User: The target is Peptidase A2 domain-containing protein from Paenibacillaceae: MRIQIQNGLPIVSMTLKQDQKSIHLTNVLFDTGCAATVFDTDLLSRIGIQIDFMNGKAKRMYGIGGTSEICYEQIIPNLKIDTIQFTSFPIQLGSIQEPYGFDGILGIDFMLRAKLKADFESLQIFYSS

The starting minibinder is: DRREEARRALRVFRRVVEAYGVSVSDEEAKAALRMPPEEAGDFLAENFGMKRSDVRQLVRAMANNSQFRRFVRLFQ

Backbone model:
């Protein structure tokens, strides 16, 4: 996985796959300061992932300056992100592309689960073996 | 049982609306579920003081969602 610096921010690309559908996201913010990984609701709907109001949880997330967004946390069974297959992975779904221009925000929860190593000298991210 | 499914749909919908800081009765929730998402959003904003930004987020979350379509069908 390669890091691209865009407007001073570390941006990554990744492919999400569930069942027989996949989507390639090219504008994902790599953010160690974010506790929870978020993907854009409309983008993930293209591969059949919709907000699960029955089993998920709505949470208000606060930004700088007192702004807030409601995100919907849910577990996605059998989600593959790049080369990593998850049997369960809690993610947030929210409207983030329109207000922020990102396809997703990759948080510390994913980084710990995937055992990532980020090298800002080479601008690369490695999955630990 | 369709009646139990309808009760669960009401509980889920009220919980979702509560996340936006709005408390509604079962009858108010039923009324909202019988509306298209944008009308339901206006109903919540006008009658319960839900912020316009929150209304927009809720309407967007409900749009083209298969669970909400099923909820609506339960109250037709």
């Amino acid at each position: 996985m390669r890091i691209q610096i865009q407007n001073g921010l570390p941006i990554v690309s990744m492919t999400l796959k569930q069942d027989q559908k996949s989507i390639h996201l090219t504008n994902v913010l790599f953010d160690t300061g974010c506790a929870a990984t978020v993907f854009d609701t409309d983008l993930l709907s293209r591969i059949g992932i919709q907000i699960d109001f029955m089993n998920g949880k709505a949470k208000r997330m606060y930004g700088i300056g007192g702004t807030s967004e409601i995100c919907y946390e849910q577990i996605i069974p059998n989600l593959k992100i790049d080369t990593i297959q998850f049997t369960s992975f809690p993610i947030q779904l929210g409207s983030i592309q329109e207000p922020y221009g990102f396809d997703g925000i990759l948080g510390i929860d994913f980084m710990l689960r995937a055992k990532l190593k980020a090298d800002f000298e080479s601008l690369q991210i490695f999955y630990s073996s | 049982d369709r009646r139990e499914e309808a009760r669960r749909a009401l509980r889920v919908f009220r919980r979702v609306v509560e996340a936006y800081g709005v408390s509604v009765s079962d009858e108010e929730a039923k009324a909202a579920l019988r509306m298209p998402p944008e009308e339901a959003g206006d109903f919540l904003a006008e009658n319960f003081g839900m912020k316009r930004s929150d209304v927009r987020q809720l309407v967007r979350a409900m749009a083209n969602n298969s669970q909400f379509r099923r909820f609506v069908r339960l109250f037709q």

All structures and binding outcomes here are computed rather than measured.

How do the binder replacements R15A, A61I and Q67N rate together?

Reply: Very harmful, by prediction. Originally, binder Arg15 and Gln67 hydrogen-bond to the backbone of target Phe53 and Met54, while binder Ala61 rests against that phenylalanine. The variant cannot be placed reliably, so broken bonds and crowding are only possible explanations.

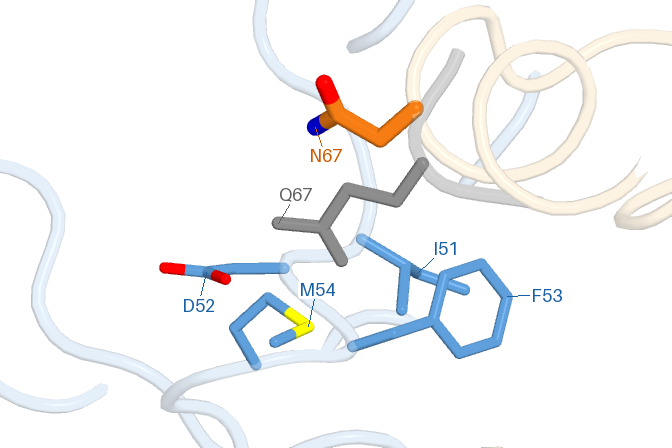
Q67N beside target Asp52, Phe53 and Met54, with the old side chain gray, the new orange and the target's residues blue. Only one of the repeated predictions is pictured each time, with dashes for its possible hydrogen bonds; the text follows the consensus of the predictions, so the two can differ.

User: Can V12I, D26E and A61L out-bind the starting design?

Reply: No, predicted binding falls far short. Binder Ile12 keeps valine's contacts, and position 26 stays off the interface. Binder Leu61 reaches beyond target Phe53 to Ile51 and Tyr72, but hydrogen bonds to target Met54 and Glu69 disappear elsewhere. Extra bulk may disturb the fit.

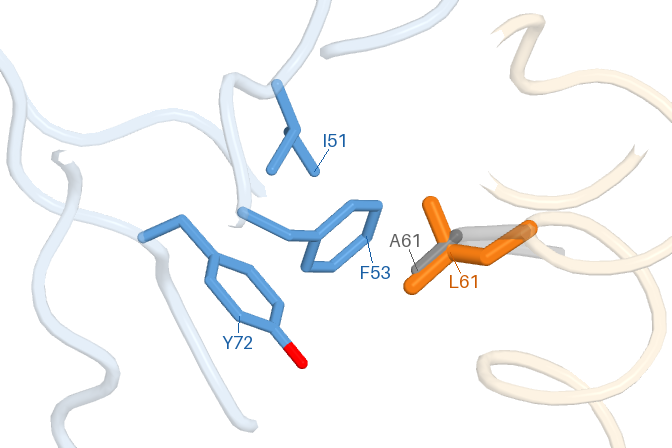
A61L with target Ile51, Phe53 and Tyr72.

User: Is a design with R8H, Y20F and Q67Y worth synthesizing for tighter binding?

Reply: No, it is predicted to bind far worse. Its placement is uncertain, but phenylalanine lacks the hydroxyl that binder Tyr20 offers target Tyr72, and tyrosine may not reproduce binder Gln67's bonds to the target's Asp52–Met54 loop.

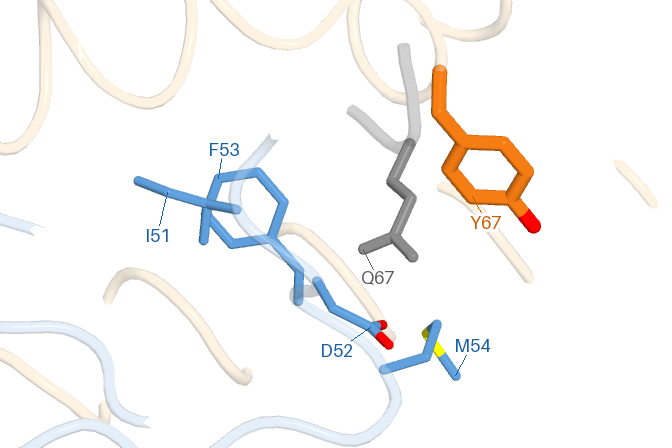
Q67Y with target Asp52, Phe53 and Met54.

User: Do R60K, Q67P and F68Q make a stronger or weaker binder?

Reply: Much weaker in the prediction, with no dependable pose. Binder Arg60 originally pairs with target Asp42 and Glu98, and binder Phe68 touches target Phe53. Proline removes glutamine's side-chain amide and may also distort the binder's fifth helix.

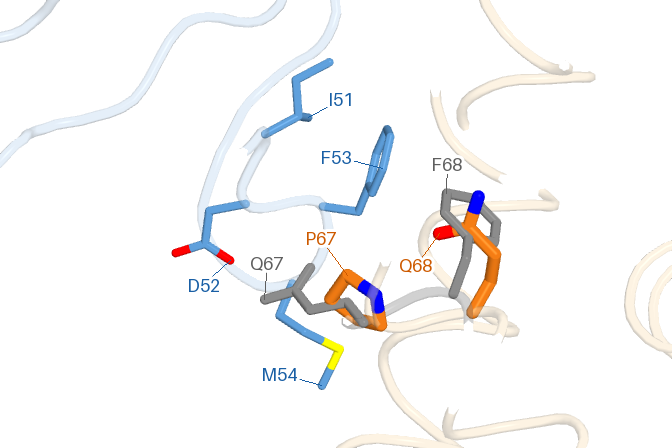
Q67P and F68Q overlaid on the earlier pose, beside target Ile51 through Met54.

User: Are V12I, Y20F and F68L predicted to strengthen binding?

Reply: No, it appears far weaker. Binder Val12 and Phe68 originally meet target Phe53, while binder Tyr20 meets target Ile70 and Tyr72. Even conservative replacements may upset this packing, though the new contacts are unresolved.

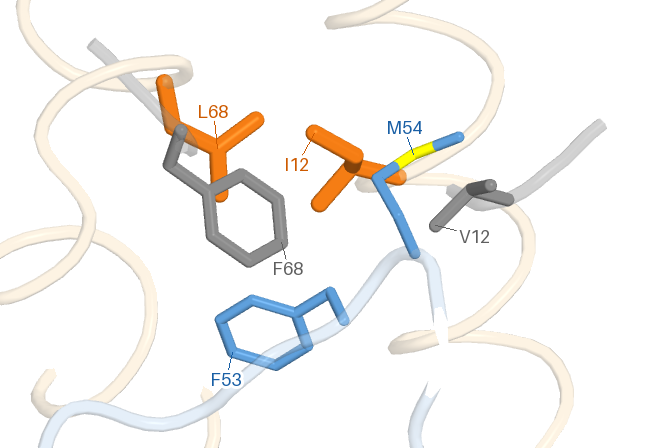
V12I and F68L with target Phe53 and Met54.

User: Would R8Q, V12T and G21D compromise the binder's hold?

Reply: Unlikely; the hold is predicted to tighten, and this becomes the working design. In the binder's first helix, Gln8 and Thr12 preserve contact with target Met54, and the threonine with target Phe53. Binder Asp21 adds a salt bridge to target Arg60 from a previously unengaged loop position, and binder Gln67 gains packing against target Phe53. The bridge plausibly helps, but its effect is not isolated.

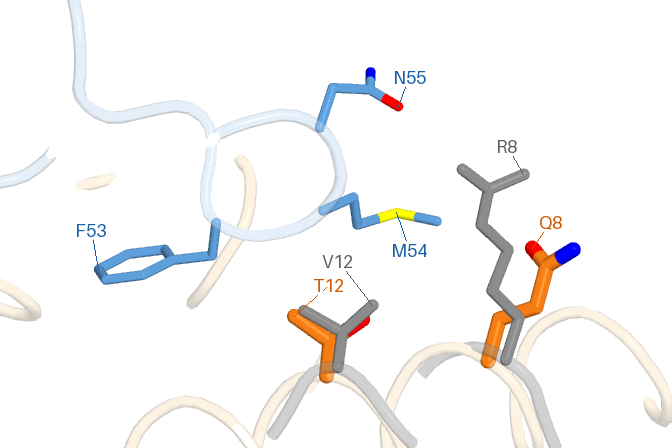
V12T and R8Q with target Phe53, Met54 and Asn55.

User: How do R15V, A19W and R60K rate on this working design?

Reply: Very harmful to predicted binding. Binder Trp19 reaches target Lys57 and Ala58, but binder Val15 loses arginine's light touch on target Phe53 and Met54. Binder Lys60 keeps target Asp42 while losing Glu98 and Ser95. The added packing apparently cannot offset the losses.

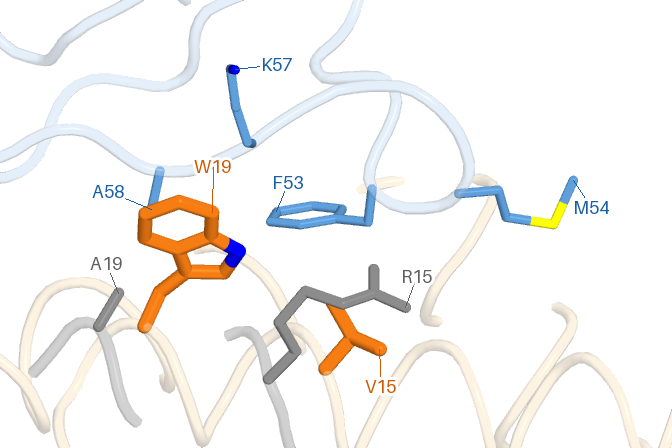
A19W and R15V with target Phe53, Met54, Lys57 and Ala58.

User: Can K51R with S66D out-bind the working design?

Reply: Yes, it is predicted to, and both carry forward. Binder Asp66 keeps the backbone bond to target Gln50, trading serine's additional hydrogen bond for packing. Binder position 51 remains positive beside target Arg60. These contacts do not clearly explain the gain.

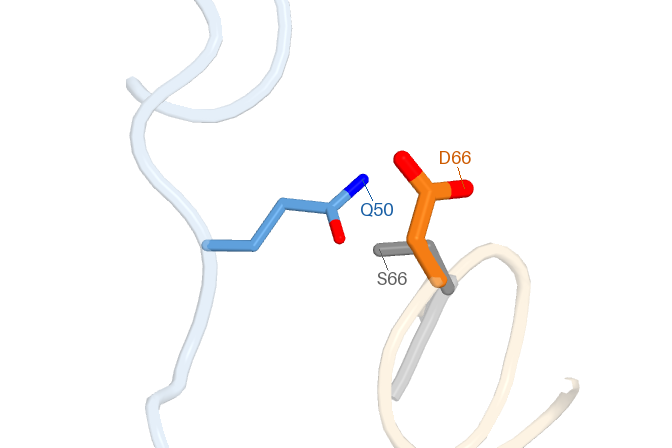
S66D with target Gln50.

User: Are Y20R, L33F and R60K worth making for tighter binding?

Reply: No, expected binding is far worse. In the working design, binder Tyr20 contacts target Ile70 and Tyr72, binder Arg60 pairs with target Glu98, and binder Leu33 has no lasting target contact. Without a trustworthy new pose, the cause stays open.

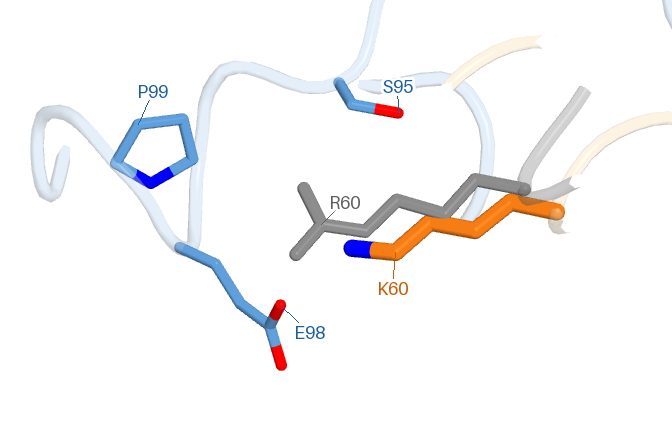
R60K overlaid on the earlier pose, beside target Ser95, Glu98 and Pro99.

User: Is a design with A61Y and Q67D stronger or weaker?

Reply: Much weaker, as modelled. Binder Asp67 loses all of glutamine's contacts, perhaps repelled by target Asp52. Binder Tyr61 keeps target Phe53 but loses Tyr72. The binder shifts, gaining a salt bridge to target Glu69 while shedding first-helix contacts with target Phe53 and Met54.

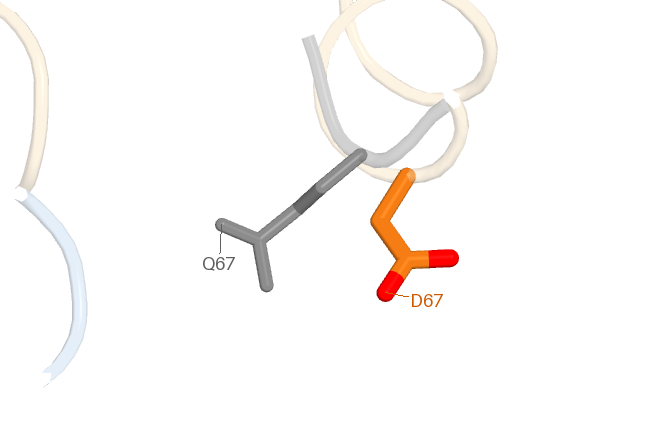
Q67D, with the old binder overlaid on the new pose.

User: Are Y20F and R60Q predicted to strengthen binding?

Reply: No, it appears weaker. Binder Phe20 still lies against target Ile70 but loses the hydrogen bond to target Tyr72. Binder Gln60 exchanges a salt bridge with target Glu98 for a hydrogen bond to target Ser95. Either loss could matter.

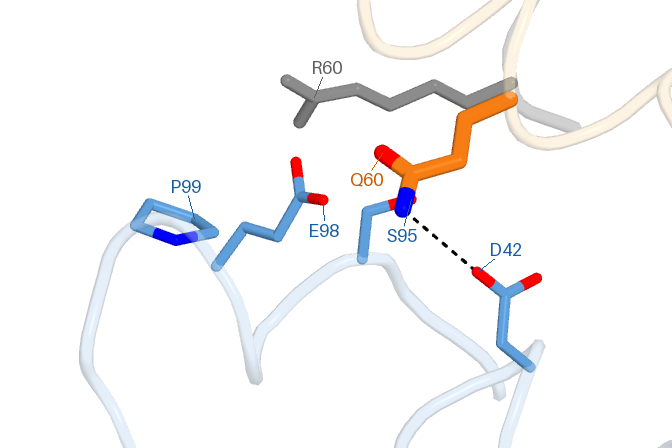
R60Q with target Asp42, Ser95 and Glu98.

User: Would N65V and Q67F compromise the hold?

Reply: Yes, severely, according to the prediction. Binder Asn65 and Gln67 hydrogen-bond to the target backbone at Ile51, Phe53 and Met54. No reliable arrangement emerges, possibly because hydrophobic side chains cannot supply those bonds.

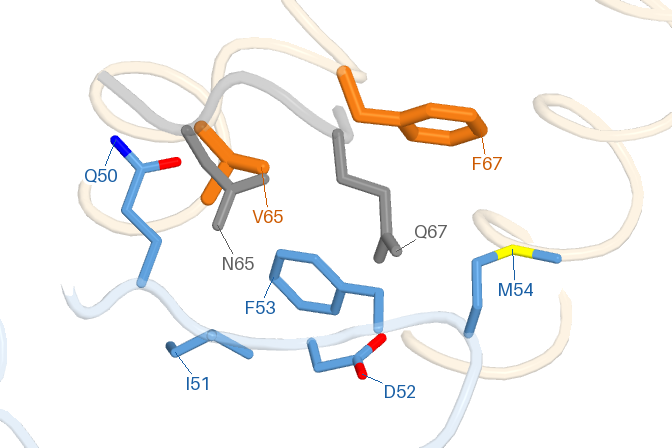
Q67F and N65V with target Gln50 through Met54.

User: How do Q57M, N64M and D66L rate?

Reply: Very harmful, by prediction, leaving the pose uncertain. Binder Gln57 bonds to the target's Ser68–Ile70 strand, which methionine is poorly equipped to do. Binder Asn64 and Asp66 bond to target Gln50 through their backbones, making those replacements harder to interpret.

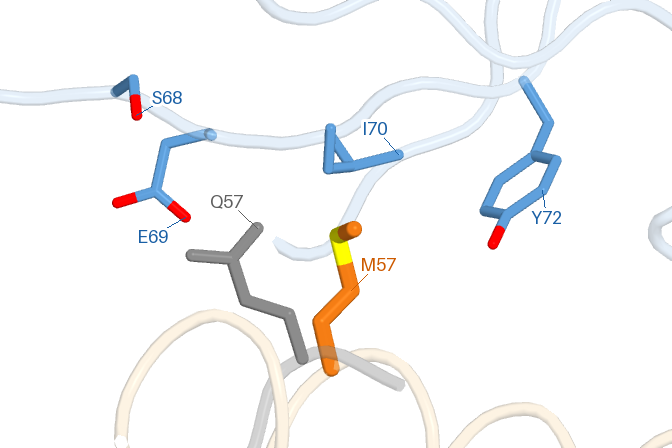
Q57M overlaid on the earlier pose, beside target Ser68, Glu69 and Ile70.

User: Can V16A, M62I and Q67K out-bind the working design?

Reply: No, predicted binding falls far short. Binder Val16 presses against target Phe53, which binder Met62 only grazes. The new contacts are unknown, but alanine may leave a gap, and lysine's side chain cannot accept hydrogen bonds as glutamine's can.

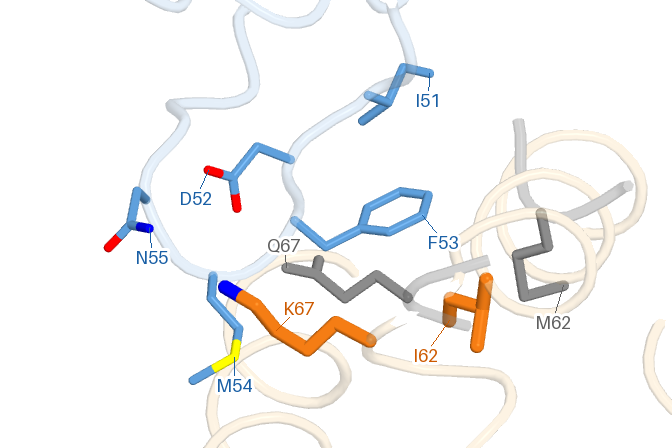
Q67K and M62I overlaid on the earlier pose, beside target Ile51 through Asn55.

User: Is a design with R60Y, A61L and Q67V worth synthesizing?

Reply: No, it is expected to bind far worse. Binder Tyr60 hydrogen-bonds to target Asp42 instead of pairing with Glu98. Binder Leu61 and Val67 touch target Phe53, but glutamine's hydrogen bonds vanish, along with others to target Gln50, Ile51 and Tyr72. Hydrophobic contact seems a poor substitute.

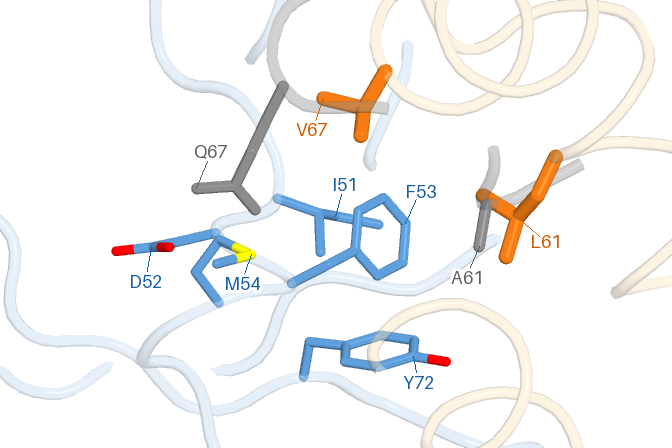
Q67V and A61L with target Ile51 through Met54 and Tyr72.

User: Are Y20R, R60K and F68M predicted to strengthen binding?

Reply: Yes, it appears stronger, and all three join the working design. Binder Arg20, long and polar-tipped, preserves tyrosine's packing against target Ile70 and bond to Tyr72. Binder Lys60 pairs with target Asp42 as well as Glu98, and binder Met68 settles against target Phe53, which its predecessor only brushed. Elsewhere, binder Arg51 gains a bond to target Ser68, while binder Gln57 loses those to target Ser68 and Glu69.

Y20R and R60K fare badly alongside L33F, so Met68 may help the binder, Phe33 may harm it, or both.

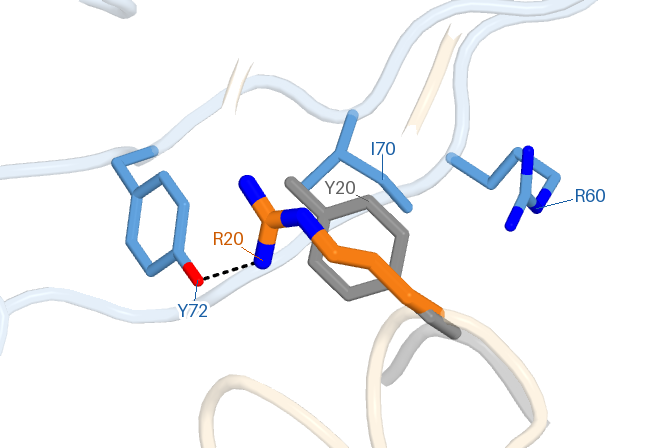
Y20R with target Arg60, Ile70 and Tyr72.

User: Would L33F, R52P and A61Q compromise the hold?

Reply: Yes, the predicted loss is large, with no credible pose. Glutamine may crowd target Phe53 where binder Ala61 fits. Binder Leu33 and Arg52 make no stable target contact, but replacing them could disturb the fold, particularly with proline in a helix.

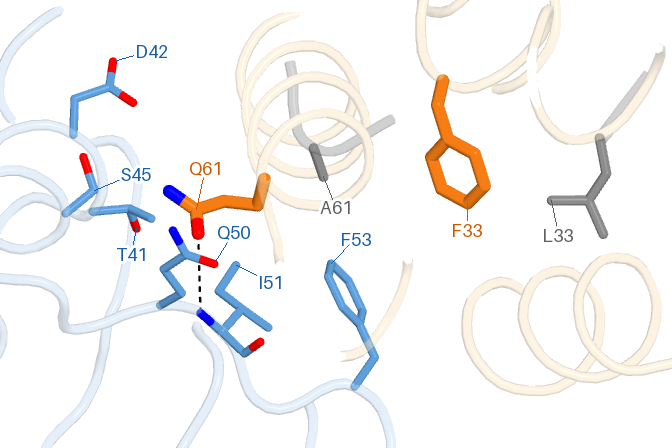
A61Q and L33F with target Asp42, Gln50, Ile51 and Phe53.

User: Would S53G and R70S loosen the hold?

Reply: Unlikely; the predicted hold stays about the same, and neither is kept. Binder Ser53 only skims target Ser68, and binder Arg70 has no steady partner on the target. Neither new residue engages it, so little seems to be lost.

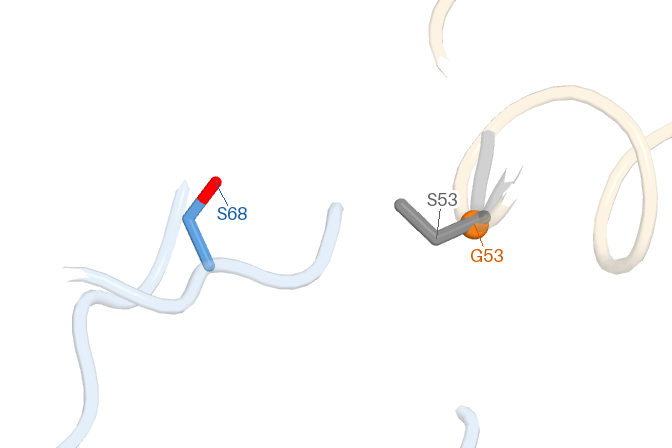
S53G with target Ser68.

User: Which design is best overall?

Reply: The one carrying R8Q, V12T, Y20R, G21D, K51R, R60K, S66D and F68M, predicted to bind far better than the start: DRREEARQALRTFRRVVEARDVSVSDEEAKAALRMPPEEAGDFLAENFGMRRSDVRQLVKAMANNDQMRRFVRLFQ

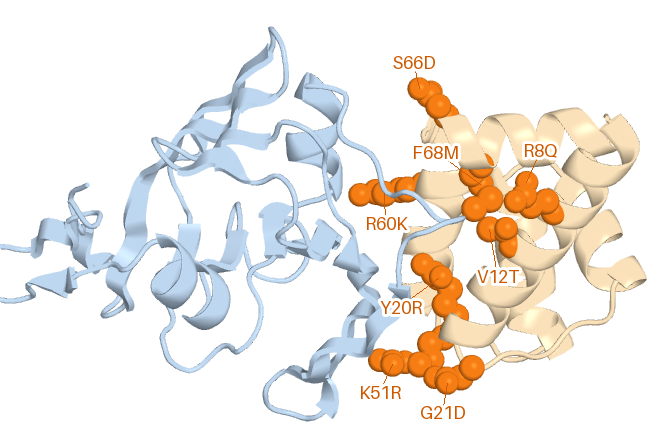
The final complex, with the target pale blue, the binder pale orange and side chains that differ from the start as orange spheres.

User: What does this target want from a binder?

Reply: The predictions favor snug packing around target Phe53 and Met54, supplied by binder Gln8, Thr12, Val16, Ala61, Met68 and Phe71. They also favor hydrogen bonds to that loop's backbone from binder Arg15, Asn65 and Gln67. Along the target's strands, the preferred binder has Gln57 bonding to target Ile70, and a residue at 20 that both packs and hydrogen-bonds. Complementary charges complete the interface: binder Asp21 and Asp54 face target Arg60, and a positive binder residue at 60 faces target Asp42 and Glu98.

The predictions argue against replacing binder Gln67, enlarging binder Ala61, or removing hydrogen bonding at 20 or charge at 60. Every design that does so fares worse, although replacements always come in groups, so each position's role remains an inference.